Mutating a nanobody against a DUF4469 domain-containing protein

The target is a DUF4469 domain-containing protein from Bacteroides.

Target sequence: MIEIRKIEEVWGGVDIPEITGIYDPLSGLRDGTITSQAPIVVSGYNLNRYALENIRLCLVTHAKPEQVIDIRLVYRYSEGKVVVALPELKPGEYRPAVILKGDEKKVYVLPMRWVVRGRWRR

Starting nanobody sequence: EVQLVESGGGLVQPGGSLRLSCAASGFTISSYGMSWVRQAPGKGLEWIGRIDTGGSTLYNPSLKSLVTISRDNSKNTLYLQMNSLRAEDTATYYCARDESDWWELKYWGQGTTVTVSS

This is the structural model for those sequences.
Amino acid sequence: MIEIRKIEEVWGGVDIPEITGIYDPLSGLRDGTITSQAPIVVSGYNLNRYALENIRLCLVTHAKPEQVIDIRLVYRYSEGKVVVALPELKPGEYRPAVILKGDEKKVYVLPMRWVVRGRWRR
Amino acid sequence: EVQLVESGGGLVQPGGSLRLSCAASGFTISSYGMSWVRQAPGKGLEWIGRIDTGGSTLYNPSLKSLVTISRDNSKNTLYLQMNSLRAEDTATYYCARDESDWWELKYWGQGTTVTVSS
Repeated sequence: MIEIRKIEEVWGGVDIPEITGIYDPLSGLRDGTITSQAPIVVSGYNLNRYALENIRLCLVTHAKPEQVIDIRLVYRYSEGKVVVALPELKPGEYRPAVILKGDEKKVYVLPMRWVVRGRWRR
Repeated sequence: EVQLVESGGGLVQPGGSLRLSCAASGFTISSYGMSWVRQAPGKGLEWIGRIDTGGSTLYNPSLKSLVTISRDNSKNTLYLQMNSLRAEDTATYYCARDESDWWELKYWGQGTTVTVSS
């Protein structure tokens, strides 16, 4: 049983990661659109607050029951920018999230809504 | 003016191999990250992989065993080697330039079509 928690509940909400923008290279959109099995570029503050070896980056589905989907390919992991390759994702809504190693029943979601659409644009 | 021109597509039998080329003009290919992307008929875009300015590659995990990205800086050309081709590899294949080594794919070629059929 996973517990969905807000990211600010980690450690009393001190210096939490904050996403300020997203860019989807395949669609060219910055509105929260993401593309299955493709890269995304995430901009923000404190994005590397937790050392990458101590966390699991993931997405949580909006649809019930919530599914946790790991992001395994990280190309860049810095304070202001994170670039990852997304796994296979069905059309739908997703929230970015992190799991802290050692407390893996809790999934800390960030207040973002990302959308995989069923329609190609180019 | 920046241009990317893909070539090498065509009809190939299942199990075959094919190498696609992407000729770059108007810029030096080794100064930018470069990606391959494909689109099967009636489907969305699928990222294949990327080569960065230092020559390191990153691949879509579902394609990793089937593809290799390389470049020849002396010919200003990017390559995609594909092996063990299947009908589901039928698609238009595009190359794209990363404008900032940060995955901003601004310039795309017009694509080359690969058909895998008996």

Every structure and outcome here comes from computational prediction, and nothing has been measured in a lab.

S100P in the binder is predicted to leave binding as it is, so the starting design remains the reference, the best design so far. Neither Ser100 nor Pro100, in the binder's CDR3 loop, keeps a stable contact with the target. The binder's framework residue Leu45 picks up a contact with target Arg122, to no evident benefit.

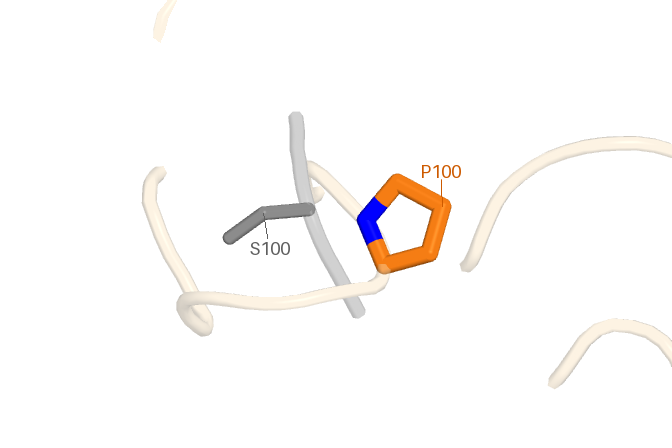
S100P has no target residue near enough to draw; close-ups show the old side chain in gray, the new one in orange and target residues in blue. Dashes in these pictures mark polar contacts in a single prediction; the discussion ignores those that don't recur across predictions.

W102V with W103Y probably makes a worse binder, by prediction, and is dropped. In the reference CDR3, Trp102 lies against target Arg76 and Lys81, while Trp103 covers target Pro39, Val41, Tyr75 and Val83. The mutant cannot be placed reliably on the target. Smaller side chains may cover these strands less well, though either mutation could be responsible.

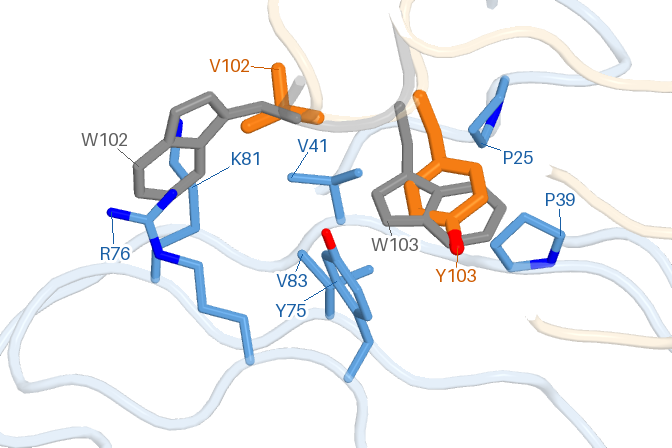
W102V and W103Y are shown with target residues including Pro39, Val41, Tyr75, Arg76, Lys81 and Val83.

The mutant carrying L58N and K106D is likely on par with the reference in predicted binding, and is not kept. In CDR2, Asn58 rests against target Tyr75 as Leu58 does, suggesting that this contact does not strictly need leucine. CDR3 position 106 has no lasting contact with either charge.

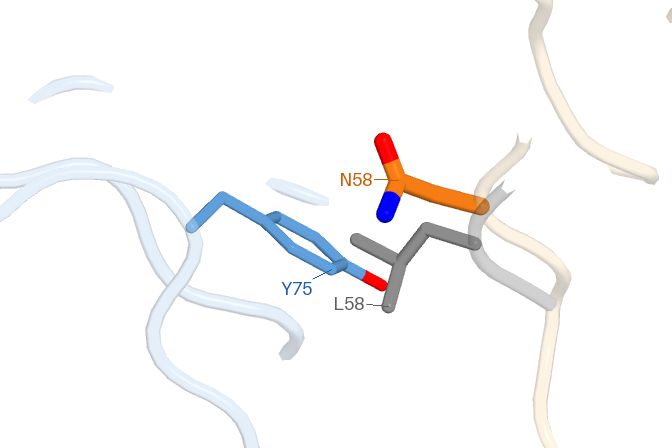
L58N is shown beside target Tyr75.

L58V with L105I is predicted to strengthen binding, and this mutant becomes the reference. The binder's Val58 keeps the contact with target Tyr75. In CDR3, Ile105 sits against target Pro25 as Leu105 does, and adds a backbone hydrogen bond to target Tyr23. Isoleucine branches close to the backbone and favors an extended chain, which may help align that bond, but this pair alone cannot assign the credit.

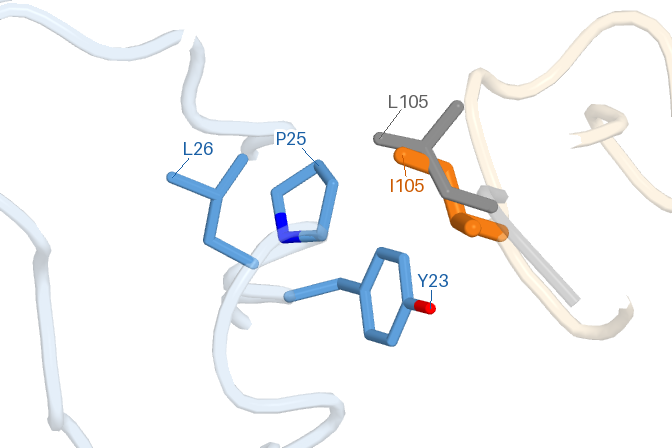
L105I is shown with target Tyr23, Pro25 and Leu26.

E104I is expected to give a worse binder, and the reference stands. Glu104 in CDR3 lies against target Tyr23 and forms a salt bridge with target Arg30. Isoleucine cannot make that charge pair, and the mutant has no dependable binding pose. The bridge may help hold this particular version of the loop in place.

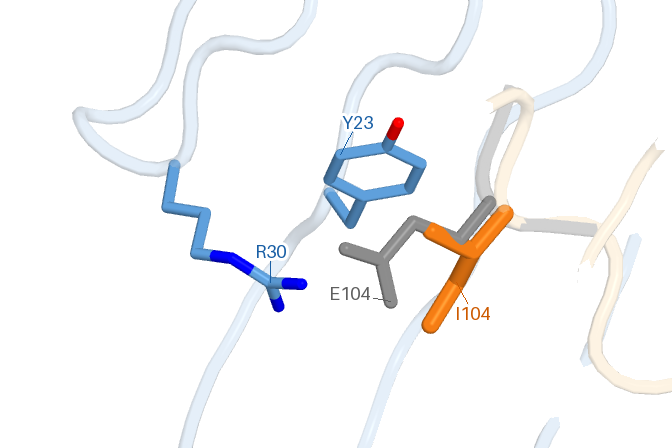
E104I is shown with target Tyr23 and Arg30.

With Y59F and W103L, modelled binding is likely far looser than the reference's, and the pair is discarded. Tyr59 in CDR2 only grazes target Leu73 and Tyr75, whereas the binder's Trp103 spans the hydrophobic patch of Pro39, Val41, Tyr75 and Val83. The mutant's placement is uncertain. Losing the broad indole ring is the more plausible cause, although the two mutations are not separated here.

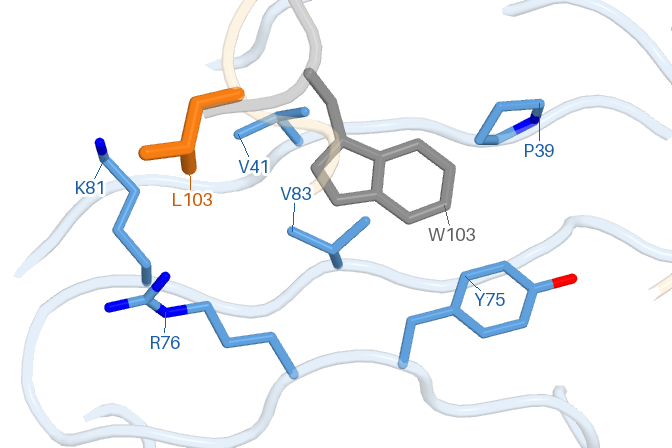
W103L is shown with target Pro39, Val41, Tyr75, Arg76, Lys81 and Val83.

G33D with D101E greatly weakens predicted binding and is rejected. Gly33 in CDR1 has no regular target partner, and Asp101 in CDR3 only brushes target Arg76, yet the mutant yields no trustworthy complex. The contacts do not explain so large a loss. One possibility is that a side chain in place of glycine, or a longer acid at 101, disturbs the binder's loops.

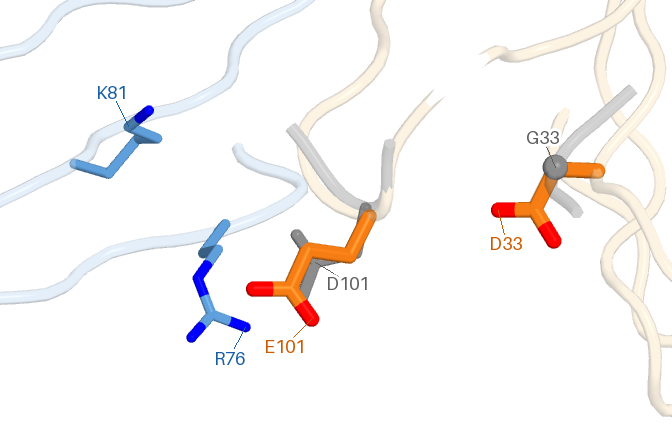
D101E and G33D are shown with target Arg76 and Lys81.

V58I with E104M is computed to be a far worse binder, so neither is kept. The mutations enlarge the residue facing target Tyr75 and remove the charge paired with target Arg30, and no convincing pose emerges. The loss resembles that with E104I in the same loop, but the binder's Ile58 may contribute too.

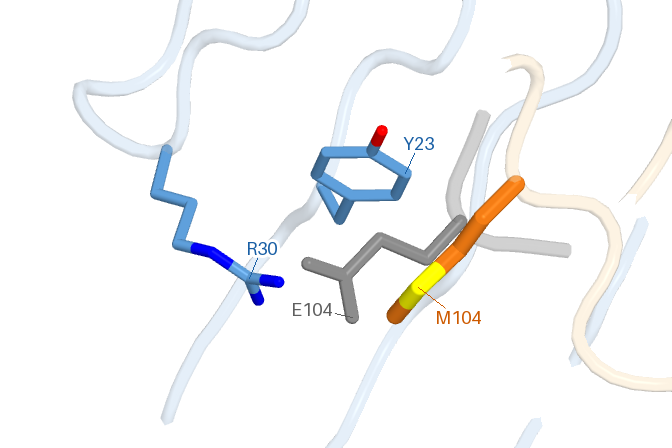
E104M is shown with target Tyr23 and Arg30.

The W102E mutant likely binds more tightly than the reference, according to the prediction, and replaces it. In the outgoing reference, the binder's Trp102 simply leans on target Lys81. Glu102 instead forms salt bridges with target Arg76 and Lys81. A carboxylate appears to suit these positively charged strand residues better than a large, neutral ring does.

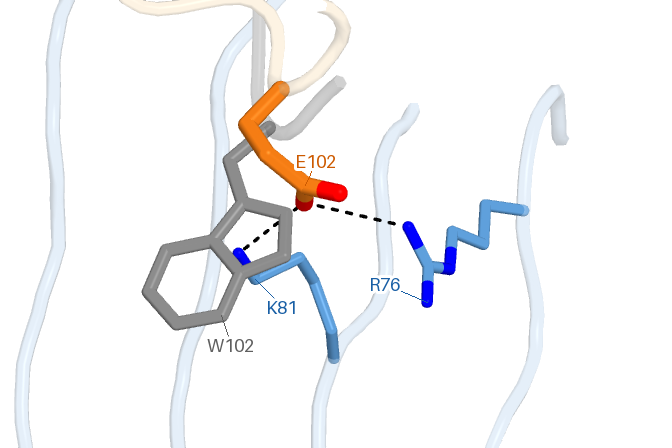
W102E is shown with target Arg76 and Lys81.

V58N with E102W is predicted to weaken binding, so the binder keeps Val58 and Glu102. Asn58 still meets target Tyr75, while the restored Trp102 settles against target Tyr75 and Val83 and gives up the bridges to Arg76 and Lys81. Undoing the previous gain could be enough to explain the decline.

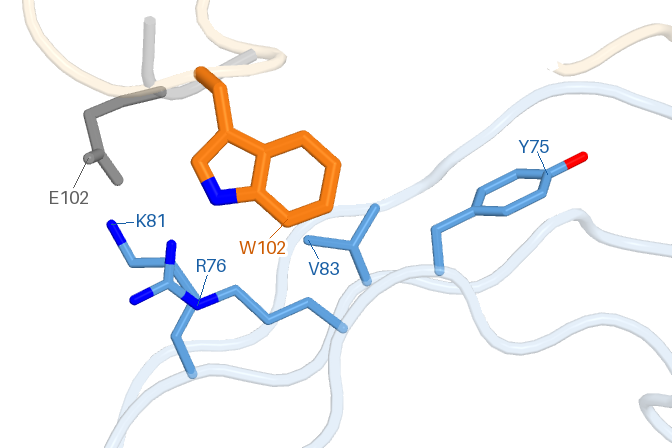
E102W is shown with target Tyr75, Arg76, Lys81 and Val83.

E104Y with I105D probably makes a much worse binder, as modelled, and is set aside. Tyrosine cannot replace the salt bridge to target Arg30, and aspartate puts a charge where the binder's Ile105 meets the nonpolar ring of target Pro25. Either could be costly. With no reliable pose, the fate of the backbone bond to target Tyr23 is unknown.

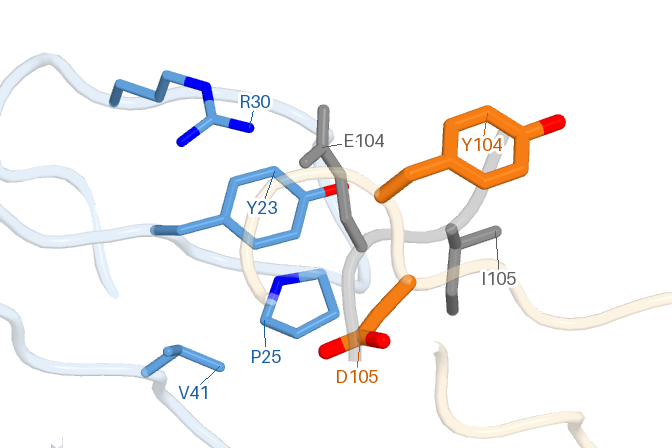
E104Y and I105D are shown with target Tyr23, Pro25, Arg30 and Val41.

The mutant with V58I and E102W is expected to bind far more loosely than the reference, which stays. Ile58 retains the contact with target Tyr75, while Trp102 rests on target Lys81 without the salt bridges. The fall is larger than when Asn58 accompanies the same reversal, hinting that isoleucine suits binder position 58 poorly, although its contacts do not show why.

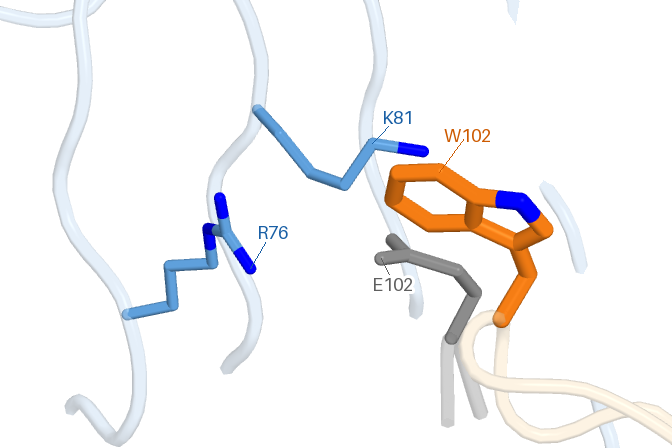
E102W is shown with target Arg76 and Lys81.

Y59F alone leaves predicted binding about where it is and is not adopted. With or without its hydroxyl, the binder's ring only skims target Tyr75. This supports the inference that W103L causes the large loss in the earlier pairing with Y59F.

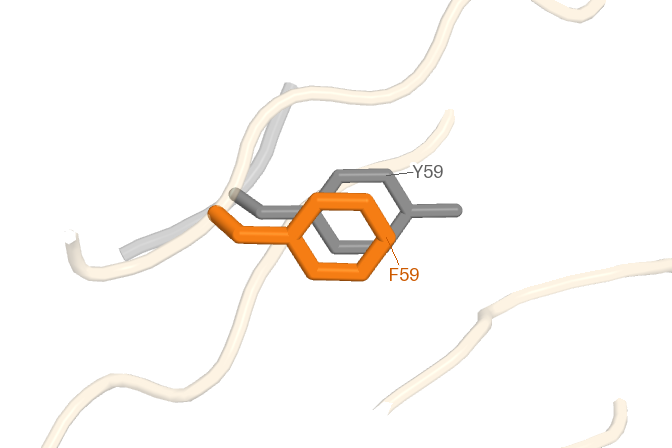
Y59F is shown with no target residue close enough to draw.

E99D with E104I is probably a better binder, by prediction, and becomes the reference. CDR3 position 99 has no persistent target contact before or after. Ile104 stays against target Tyr23 but loses the bridge to Arg30. Meanwhile, the salt bridge with target Lys81 passes from the binder's Glu102 to its Asp101.

E104I alone is unfavorable in the earlier reference, so its effect seems to depend on its neighbors. Asp99, the Glu102 acquired since then, or both may set the loop so that the bridge to target Arg30 is dispensable.

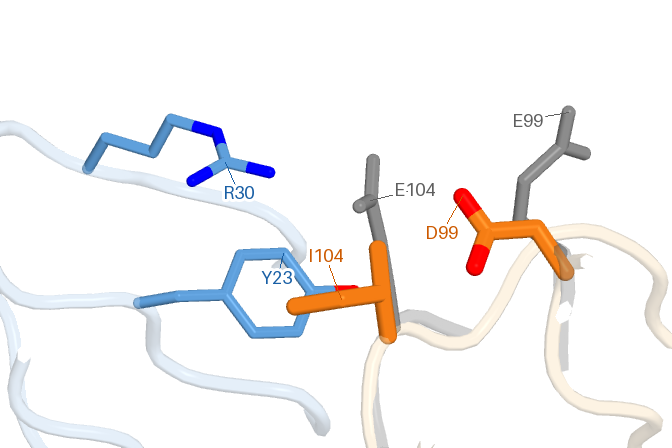
E104I and E99D are shown with target Tyr23 and Arg30.

With E102W and I105L, computed binding is likely much looser than the reference's, and both are dropped. The binder's Glu102 has a salt bridge to target Arg76 and a backbone hydrogen bond to Lys81, whereas Trp102 hardly reaches Lys81. Leu105 keeps the contact with target Pro25 but loses the backbone bond to Tyr23. Both losses may matter.

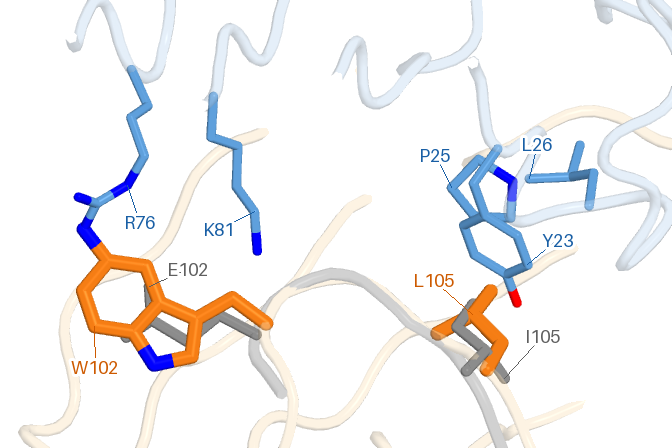
I105L and E102W are shown with target Tyr23, Pro25, Leu26, Arg76 and Lys81.

V58N with I105L sharply weakens predicted binding, leaving the reference in place. Asn58 remains against target Tyr75, but Leu105 loses the backbone bond and only grazes target Tyr23 and Pro25. The binder's Tyr59 gains a backbone hydrogen bond to target Tyr75, and the bridge with target Lys81 returns from Asp101 to Glu102. These rearrangements apparently fail to compensate.

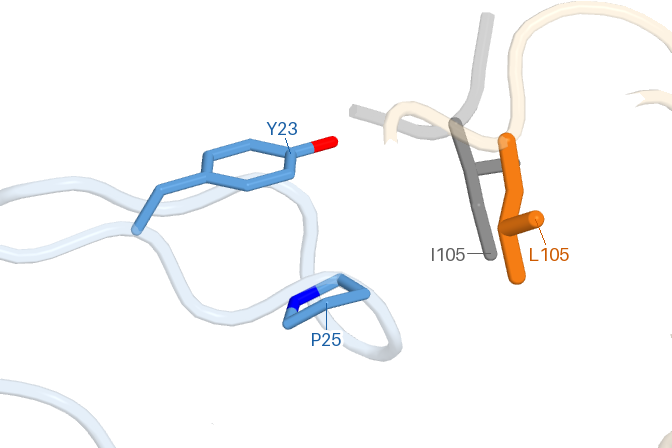
I105L is shown with target Tyr23 and Pro25.

I29V is probably a neutral change, as modelled, and is not carried forward. Neither isoleucine nor valine at this CDR1 position engages the target steadily, so trimming the side chain presumably leaves the interface undisturbed.

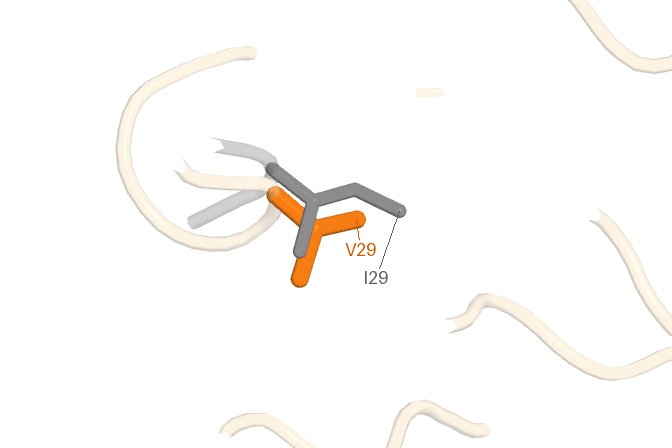
I29V is shown with no target residue close enough to draw.

The single mutant I105L is predicted to bind far more loosely than the reference and is rejected. Leu105 still touches target Pro25, but the backbone bond to target Tyr23 disappears, as does the bridge from binder Asp101 to target Lys81. This mutation alone could therefore account for the large losses in the pairs containing it. Since leucine and isoleucine are isomers, the likely cause is how the position of the branch shapes the loop.

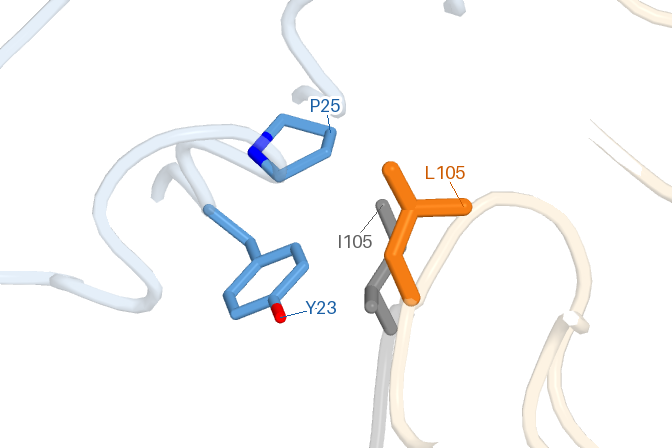
I105L is shown with target Tyr23 and Pro25.

The best design overall carries L58V, E99D, W102E, E104I and L105I. It is predicted to bind far better than the start, and its interface is modelled with confidence.

Final sequence: EVQLVESGGGLVQPGGSLRLSCAASGFTISSYGMSWVRQAPGKGLEWIGRIDTGGSTVYNPSLKSLVTISRDNSKNTLYLQMNSLRAEDTATYYCARDDSDEWIIKYWGQGTTVTVSS

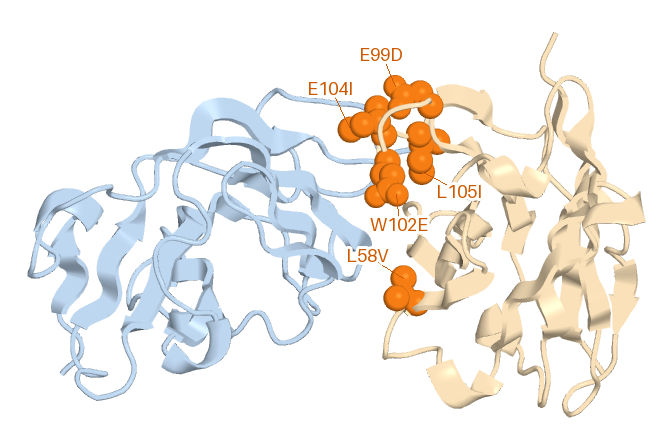
The final complex shows the target in pale blue and the binder in pale orange, with side chains that differ from the start as orange spheres.

The predictions favor a binder whose CDR3 matches both the hydrophobic and the charged parts of this target. Position 103 is best served by tryptophan, spread over target Pro39, Val41, Tyr75 and Val83. Acidic residues suit the basic patch beside it, with binder Glu102 paired to target Arg76 and binder Asp101 to target Lys81. Position 105 favors isoleucine, which meets target Pro25 and accompanies a backbone bond to Tyr23. Position 104 also lies against target Tyr23, where isoleucine is favored only in the company of Asp99 and Glu102; otherwise glutamate, bridging to target Arg30, is the safer choice.

Outside CDR3, the favored design sets a compact Val58 against target Tyr75. Its framework residues Val37, Leu45 and Trp47 gather around target Leu26, Pro61 meets target Leu73, and Trp108 meets target Arg122. Binder Gln39 and Asn60 hydrogen-bond to the backbone of target Trp120 and Gln37, respectively. None of these framework positions is varied, so their preferences remain untested.

In the binder, the predictions argue most directly against leucine at 105 and tryptophan at 102. With less certainty, because the evidence comes from paired mutations, they also discourage shrinking Trp103, placing isoleucine at 58, and combining G33D with D101E or E104Y with I105D.